Engineer: How does an antibody grip a strand and loop rich in glycine, proline and alanine, with few large hydrophobic side chains to bury and arginines to accommodate? That is the problem posed by this site on an AlpA family transcriptional regulator from Streptomyces.

The target is: MTTPHGRDGRPLVTTDLAAYSLGMTPKRFRDWARRRHLTPAGSRPNPARGQALALWDLADITDATQDKTPAGEQTPTHAA

The starting antibody Fv is: VH: EVQLVESGGGLIQPGGSLRLSCAASGFTFSNFAMSWVRQAPGKGLEWVSVIDWEGTIYYADSVKGRFTISRDNSKNTLYLQMSSLRAEDTAVYYCARHTDMGFDYWGQGTMVTVSS VL: DIQMTQSPFTLSASVGDRVTITCRASQSIDDYLNWYQQKPGKAPKLLIYAADSLQSGVPSRFSGSESGTDFTLTISSLQPEDFATYYCQQDYGWPLTFGQGTKVEIK

Computed backbone of the complex, before any changes:
């Protein structure tokens, strides 16, 4: 296997592509993922830079966008 | 839970050979780049080598030509074959998962001592 | 190779102190700098990546900053569990390189 795949058989995607698919910057995507406890499904070396590339499972991203926890996460305003 | 467990360390004479293993669990090992990082007693950290799932490999100059990193994805295992060992290779060898956040998970290490 | 120079090598501090550790890169490395904590007999633990991004599960008293080629790790109020050795590491270029470490000791 020359390219790692997610749980639904699609290739894993880079942070840039994952962020683009959600209309976010890569920085906002990393913060968004961290808050949802979403972790990378893979990584690869980058010949241009020492920093490795994180790879994401599209199925994980889809599940996270359907989870209302972050969208329903509001600063609590207690009725009392 | 991500776990990385190194083994194969020991005492070896200069010029000898030793193979280290790192057993991985709790993540899809075959999807991640993996590194070895070493630490001489009382000293700092030194990156040694990285390998991805397709065998793209980088080495530190200090080990190039003497060490070979490899992996067996069917066994979730990372390897470091060390040969022509020198006293300065004496260190704890860590297996680490290598991501865009640096080394996000580390094993507890295995000690290699190269001494006459 | 990109050299990372940490200062101080050893720092004595008391619980509650504000602690600052500096790491200087030998060239521009953008924000490609990570910080690790290591306690005696244990593996390093990632604290901060991309110069100022806090790893999940790391207490908010840890922060990172950069100015040019100077990078700073700050502990706003030192806790007993923070006595450890701290390493910076650049992932801008190959080979990956670490600073020499800063040992934070109890005063």
């Amino acid at each position: 296997m020359t390219t790692p795949h997610g749980r639904d058989g699609r290739p894993l995607v880079t942070t840039d592509l994952a962020a683009y698919s959600l209309g976010m910057t890569p920085k906002r995507f990393r913060d968004w993922a961290r808050r949802r406890h979403l972790t990378p499904a893979g990584s690869r070396p980058n010949p241009a830079r020492g920093q490795a590339l994180a790879l994401w499972d599209l199925a994980d991203i889809t599940d996270a966008t359907q989870d209302k926890t972050p969208a329903g996460e509001q600063t609590p305003t207690h009725a009392a | 839970e991500v776990q990385l467990v190194e083994s194969g360390g020991g005492l070896i004479q200069p010029g000898g050979s030793l193979r280290l293993s790192c057993a991985a669990s709790g993540f899809t090992f075959s999807n991640f780049a993996m590194s070895w990082v070493r630490q001489a007693p009382g000293k700092g950290l030194e990156w040694v080598s990285v390998i991805d799932w397709e065998g793209t490999i980088y080495y530190a100059d200090s080990v190039k030509g003497r060490f070979t990193i490899s992996r067996d994805n069917s066994k979730n295992t990372l390897y470091l074959q060390m040969s022509s060992l020198r006293a300065e290779d004496t260190a704890v060898y860590y297996c680490a998962r290598h991501t865009d956040m640096g080394f996000d998970y580390w094993g507890q290490g295995t000690m290699v001592t190269v001494s006459s | 190779d990109i050299q990372m120079t940490q200062s101080p090598f050893t720092l004595s501090a008391s619980v509650g102190d504000r602690v600052t550790i500096t790491c200087r890169a030998s060239q521009s490395i953008d924000d490609y700098l990570n910080w690790y904590q290591q306690k005696p007999g244990k593996a390093p633990k990632l604290l901060i990546y991309a110069a100022d991004s806090l790893q999940s599960g790391v207490p908010s008293r840890f922060s990172g900053s950069e100015s040019g080629t100077d990078f700073t790790l700050t502990i706003s109020s030192l806790q007993p569990e923070d006595f450890a050795t701290y390493y910076c590491q650049q992932d801008y270029g190959w080979p990956l390189t670490f600073g020499q470490g800063t040992k934070v000791e109890i005063k």

Analyst: Every structure and binding outcome here is computed, not measured. Numbering is sequential along each chain. Initially, the heavy chain lies along target A41 to P45 and reaches the target's N-terminus, while the light chain meets the target loop around R49, G50 and Q51. Each mutant is compared with the parent, the best design so far.

Engineer: Heavy-chain D52 rests against target P45, and light-chain L96 against target G50. Do D52R and L96S make a better binder?

Analyst: No, a far poorer one is predicted. No reliable pose emerges. Arginine near target R44 could be repelled, and serine removes hydrophobic surface, but neither substitution is isolated.

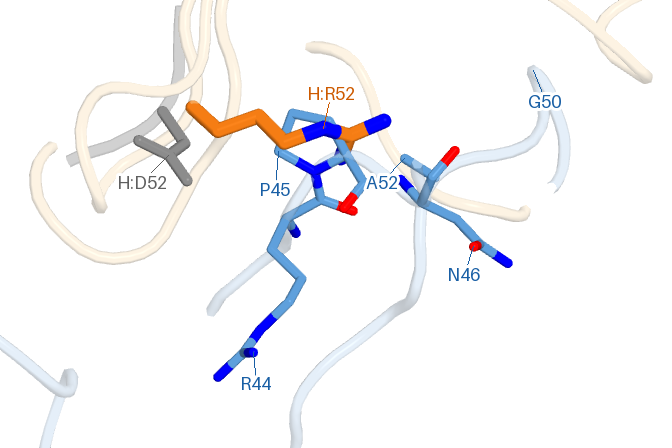
Heavy-chain D52R is overlaid on the parent's pose, with the old side chain gray, the new one orange, and target residues including R44 and P45 blue. Only one of the repeated predictions is pictured each time, with dashes for its possible hydrogen bonds; the text counts only contacts that most of the models share.

Engineer: Light-chain Y32 contacts target R49 and Q51. Light-chain Y92 packs against and hydrogen-bonds to target R49, with a backbone bond to target G50. Characterise the effect of Y32F with Y92K.

Analyst: Unfavourable: predicted binding suffers. The pose is uncertain, so the lost hydroxyls and a positive charge beside target R49 are only possible causes.

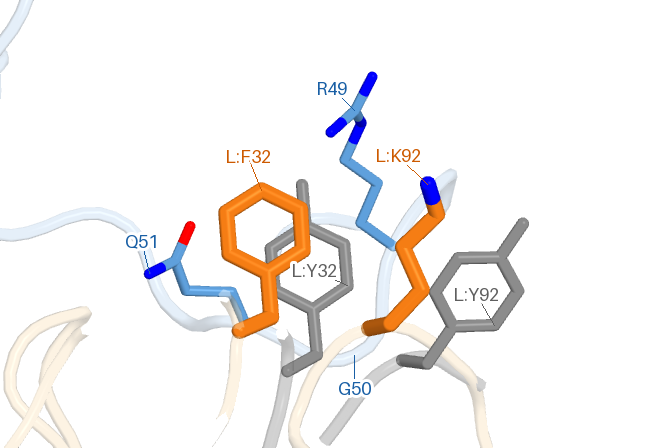
Light-chain Y92K and Y32F are shown with target R49, G50 and Q51.

Engineer: Light-chain D91 makes backbone hydrogen bonds with target G50 and Q51 and leans on the latter. Would D91Q bind any differently?

Analyst: Yes, more weakly in the prediction, with no dependable pose. Glutamine could make the same backbone bonds, so its length or missing charge may be responsible.

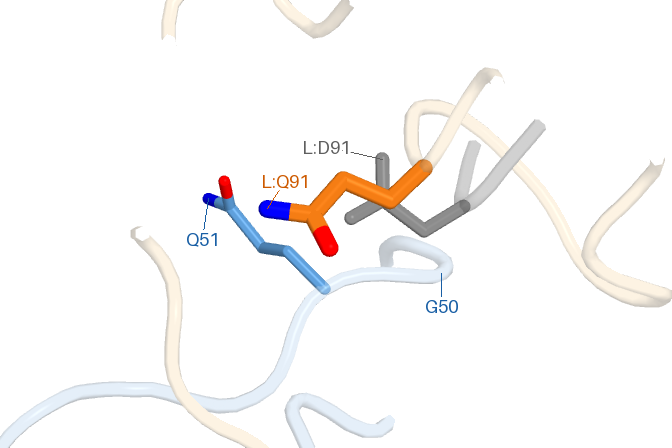
Light-chain D91Q is shown with target G50 and Q51.

Engineer: Neither heavy-chain G55 nor light-chain framework residue Y49 consistently touches the target. Can I order G55E with Y49T without losing binding?

Analyst: Yes, binding is expected to improve, and this becomes the parent. Neither new residue makes a lasting target contact. Elsewhere, heavy-chain N31 gains a hydrogen bond to the backbone of target H5, and heavy-chain W53 leaves target S43. These shifts do not clearly explain the gain.

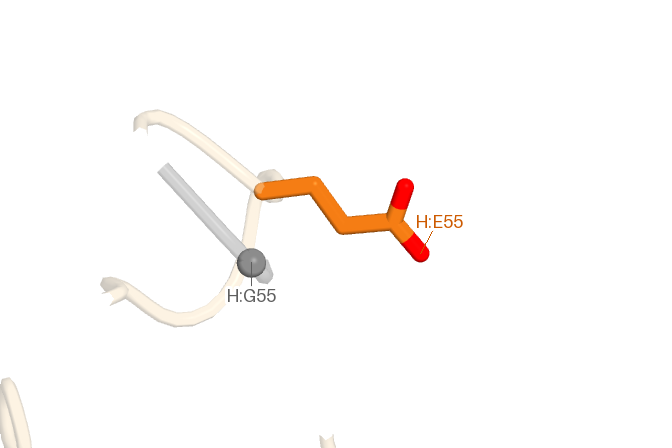
Heavy-chain G55E is shown, with no target residue near enough to draw.

Engineer: Light-chain W94 covers target P45, R49 and G50 and hydrogen-bonds to the target backbone at N46 and R49. Light-chain G93 grazes target G50, while heavy-chain E55 has no regular partner. Is light-chain G93D and W94N, plus the heavy-chain reversion E55G, predicted to be better?

Analyst: No, predicted worse. The new light-chain residues only brush the loop, heavy-chain G55 stays clear, and light-chain D91 loses its backbone bond to target G50. Losing the broad indole ring is a plausible cause, though the other substitutions may contribute.

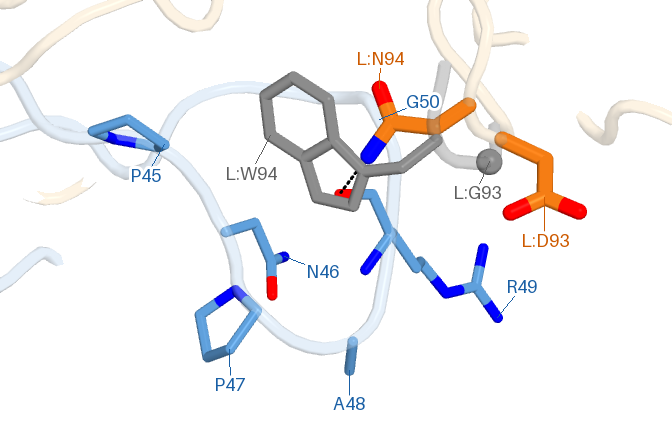
Light-chain W94N and G93D are shown with target P45 through G50.

Engineer: Assume G93E alone is introduced in the light chain, where glycine skims target G50. Is binding predicted to drop?

Analyst: No, it is predicted to stay about level, so the parent stays. Glutamate also just skims target G50. Light-chain Y92 gains a backbone hydrogen bond to target R49, while light-chain W94 stops packing against that arginine. This position seems to have room for a side chain without profiting from it.

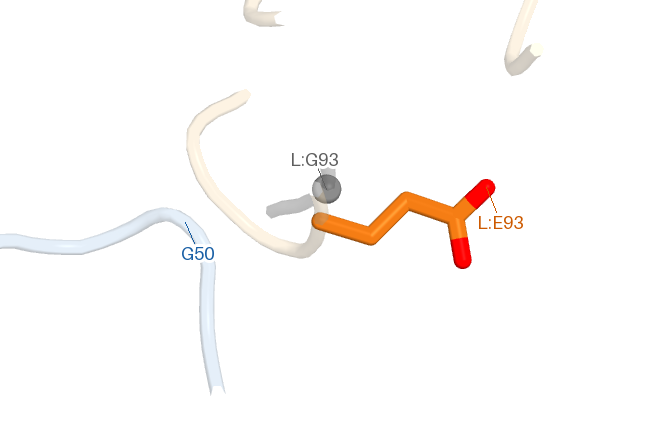
Light-chain G93E is shown with target G50.

Engineer: Heavy-chain T99 lightly touches target S43 and A52, and light-chain Y92 holds target R49 and G50. Do T99D and Y92F give a better binder?

Analyst: No, a poorer one by prediction. Aspartate remains a marginal contact. Phenylalanine keeps the packing and backbone bond but loses the hydrogen bond to target R49. The cost could come from that missing hydroxyl or the added heavy-chain charge.

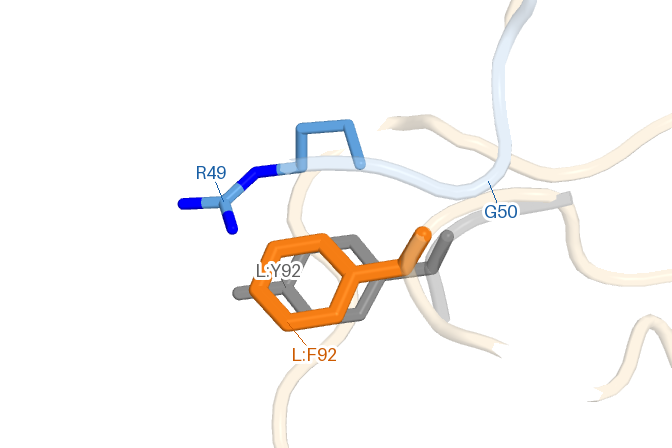
Light-chain Y92F is shown with target R49 and G50.

Engineer: What is the effect of light-chain Y92R alone, replacing that same tyrosine against target R49?

Analyst: Unfavourable: modelled binding weakens. The backbone bond to target G50 survives, but packing and hydrogen bonding with target R49 disappear. Heavy-chain N31 also loses target H5, while heavy-chain W53 regains target S43. In this parent, apparently, nothing makes up for the losses.

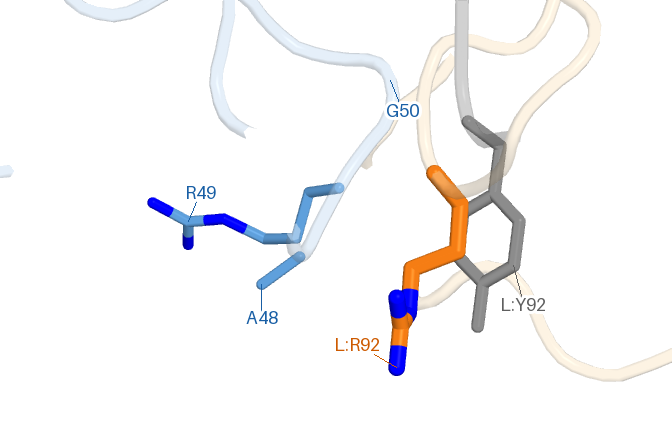
Light-chain Y92R is shown with target A48, R49 and G50.

Engineer: Heavy-chain F32 lies over target A41 and G42. Would F32R change binding?

Analyst: Yes, it is predicted to bind far more weakly. Arginine keeps target G42 and hydrogen-bonds to the backbone of target P40, but gives up target A41. Heavy-chain N31 loses its bond to target H5. A flat ring probably covers these small strand residues better than a flexible, charged chain.

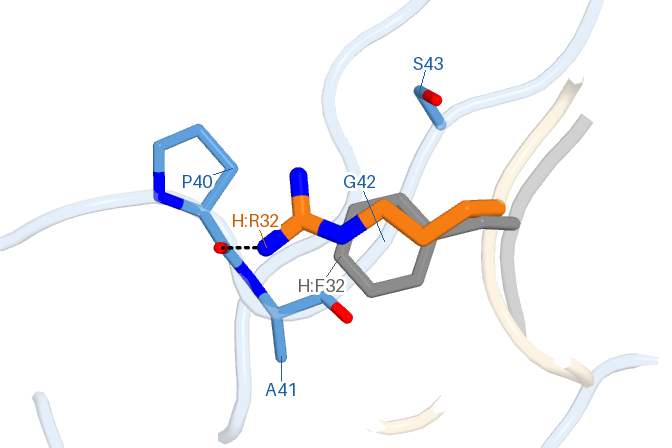
Heavy-chain F32R is shown with target P40 through S43.

Engineer: Heavy-chain Y58 sits against target P45 and P47, and the backbone of heavy-chain H98 hydrogen-bonds to target S43. Can I order Y58L with H98K without risking binding?

Analyst: No, predicted binding drops sharply, and the complex has no trustworthy pose. Aromatic rings pack well against prolines, which leucine may not reproduce, and lysine may fit poorly. Their effects cannot be separated.

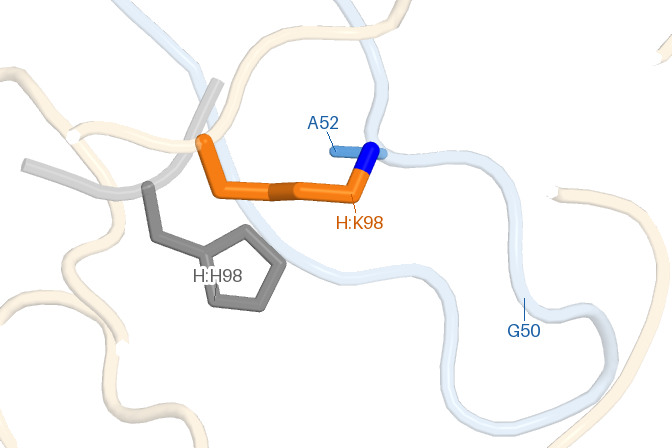
Heavy-chain H98K is shown with target G50 and A52.

Engineer: Is heavy-chain H98R alone, at that backbone contact with target S43, predicted to be the better binder?

Analyst: No, predicted far worse, again without a settled pose. Together with the lysine mutant, this suggests that a long, positive side chain is unsuitable here, even though the parent's hydrogen bond comes from its backbone.

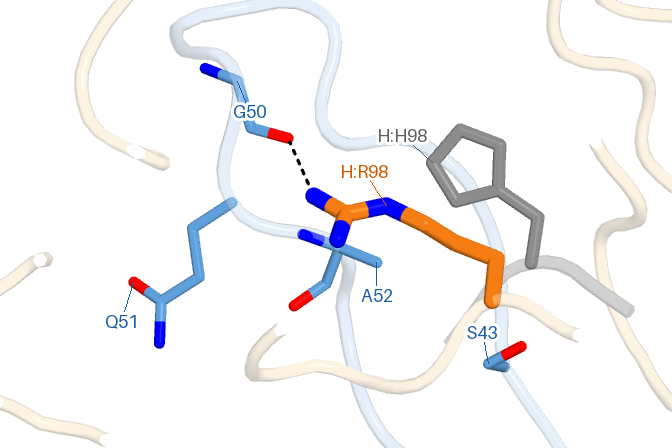
Heavy-chain H98R is shown with target S43, G50, Q51 and A52.

Engineer: Heavy-chain N31 nestles against target P4 and L12, hydrogen-bonds to the backbone of target H5, and pairs backbones with target S43. With N31L, is binding predicted to drop?

Analyst: Yes, it is predicted to drop steeply. Leucine retains target P4 and S43 but loses H5 and L12. Although similar in size, its side chain cannot hydrogen-bond, which probably matters beside exposed target backbone.

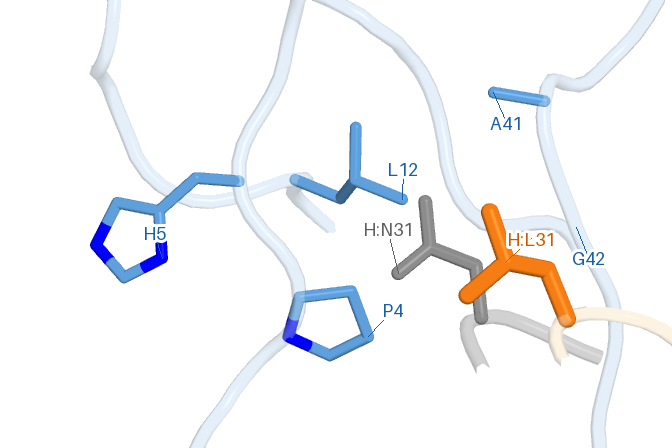
Heavy-chain N31L is shown with target residues including P4, H5 and L12.

Engineer: Light-chain Y32 now packs against target R49. Is the Y32W version a better binder?

Analyst: No, it is computed to be much poorer. There is no reliable pose to explain why, though the larger ring may crowd the loop.

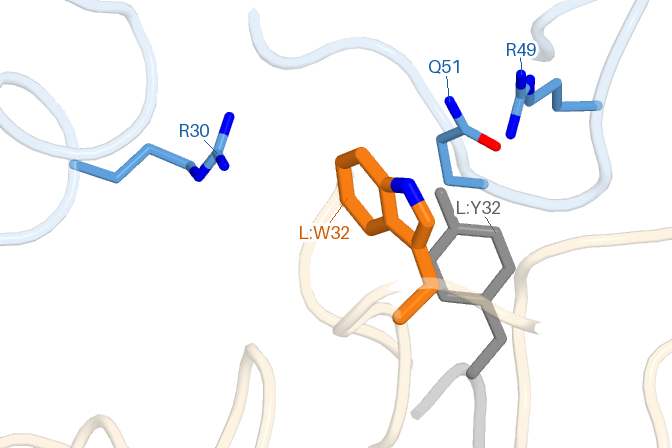
Light-chain Y32W is shown with target R30, R49 and Q51.

Engineer: Heavy-chain D100 contacts target Q51 and A54, and its backbone hydrogen-bonds to that glutamine. Characterise the effect of D100W.

Analyst: Favourable: predicted binding improves, and this becomes the parent. Tryptophan keeps those contacts and adds target R30, A33, R34, P40 and W56. Light-chain A50 and S56 also reach target R34 and H37, respectively. The indole likely covers a surface that aspartate is too small to reach, including the nonpolar stems of arginines.

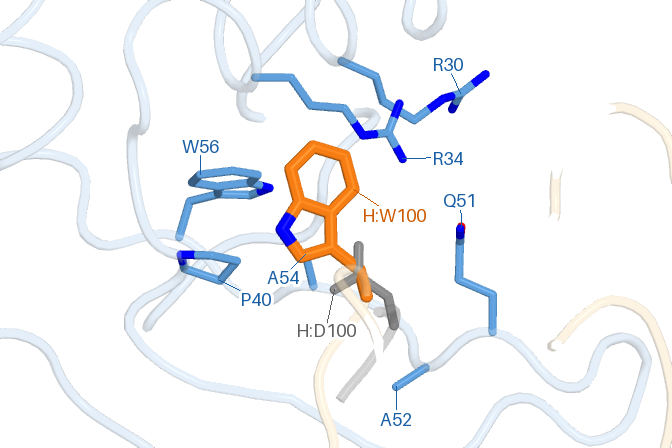
Heavy-chain D100W is shown with target residues including R30, R34, P40, Q51 and W56.

Engineer: Heavy-chain E54 grazes target M1. Light-chain Y92 rests on target R49 and pairs backbones with target G50, which light-chain L96 also touches. Would E54D, Y92R and L96I together bind differently?

Analyst: Yes, more strongly by prediction, so all three enter the parent. Aspartate makes no consistent contact, arginine only brushes the loop, and isoleucine keeps target G50. Heavy-chain H98 gains a hydrogen bond to that glycine's backbone, while heavy-chain W53 and T99 pick up target T3 and S43, respectively. However, heavy-chain W100 loses target R30 and A33, and heavy-chain N31 loses a bond to target A41. Since Y92R alone is predicted to hurt the earlier parent, its companions or the changed background may compensate.

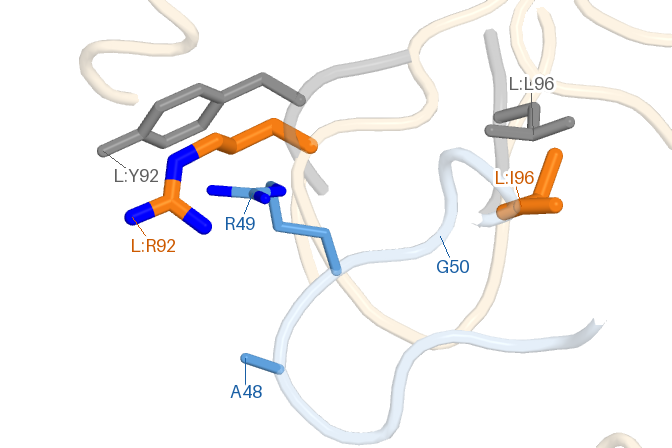
Light-chain Y92R and L96I are shown with target A48, R49 and G50.

Engineer: Heavy-chain N31 contacts target P4, H5, L12 and S43, heavy-chain F32 covers target A41 and G42, and light-chain D91 holds target G50 and Q51. Can I order N31T, F32I and D91G together without losing binding?

Analyst: No, binding is expected to fall greatly. Threonine's hydrogen bond goes to target A41 instead of H5, isoleucine loses packing on target A41, and glycine keeps only the backbone bonds. New contacts elsewhere, including light-chain N34 with target Q51, apparently do not compensate. Reduced packing is a plausible cause, but no substitution can be singled out.

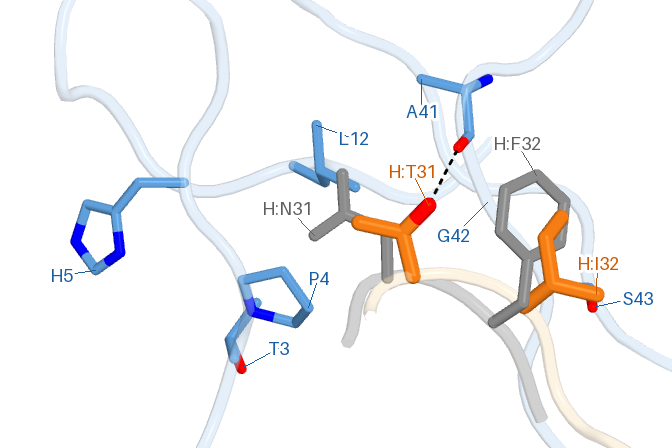
Heavy-chain N31T and F32I are shown with target residues including P4, H5, L12, A41 and G42.

Engineer: Which design comes out best overall?

Analyst: The one carrying heavy-chain E54D, G55E and D100W with light-chain Y49T, Y92R and L96I. It is predicted to bind far better than the start, with a confidently modelled interface.

Its sequence is: VH: EVQLVESGGGLIQPGGSLRLSCAASGFTFSNFAMSWVRQAPGKGLEWVSVIDWDETIYYADSVKGRFTISRDNSKNTLYLQMSSLRAEDTAVYYCARHTWMGFDYWGQGTMVTVSS VL: DIQMTQSPFTLSASVGDRVTITCRASQSIDDYLNWYQQKPGKAPKLLITAADSLQSGVPSRFSGSESGTDFTLTISSLQPEDFATYYCQQDRGWPITFGQGTKVEIK

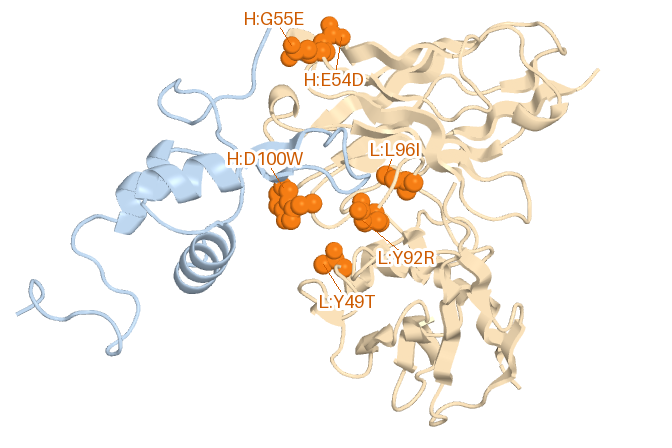
The final complex shows the target in pale blue and the binder in pale orange, with side chains that differ from the start as orange spheres.

Engineer: What does this target want from a binder?

Analyst: The predictions favor hydrogen bonds to its exposed backbone and rings laid over its small residues. In the heavy chain, that means polar N31 beside target H5, flat F32 over target A41 and G42, and H98 at target S43 and G50. Large, aromatic heavy-chain W100, against target P40 and A54, is the only gain traced to a single substitution. Heavy-chain W53 and Y58 cover target prolines, and heavy-chain D52 forms a salt bridge with target R44, though their individual contributions are untested.

In the light chain, the predictions favor keeping aromatic Y32 and W94 and short, acidic D91 around target R49 to Q51, with leucine or isoleucine at 96. Light-chain position 93 tolerates glutamate, while arginine at 92 appears acceptable only in some combinations.

They disfavor arginine at heavy-chain 32 or 98, and possibly 52, leucine at heavy-chain 31, glutamine at light-chain 91, and tryptophan at light-chain 32. Extra bulk seems useful only where the target offers room and a surface to cover.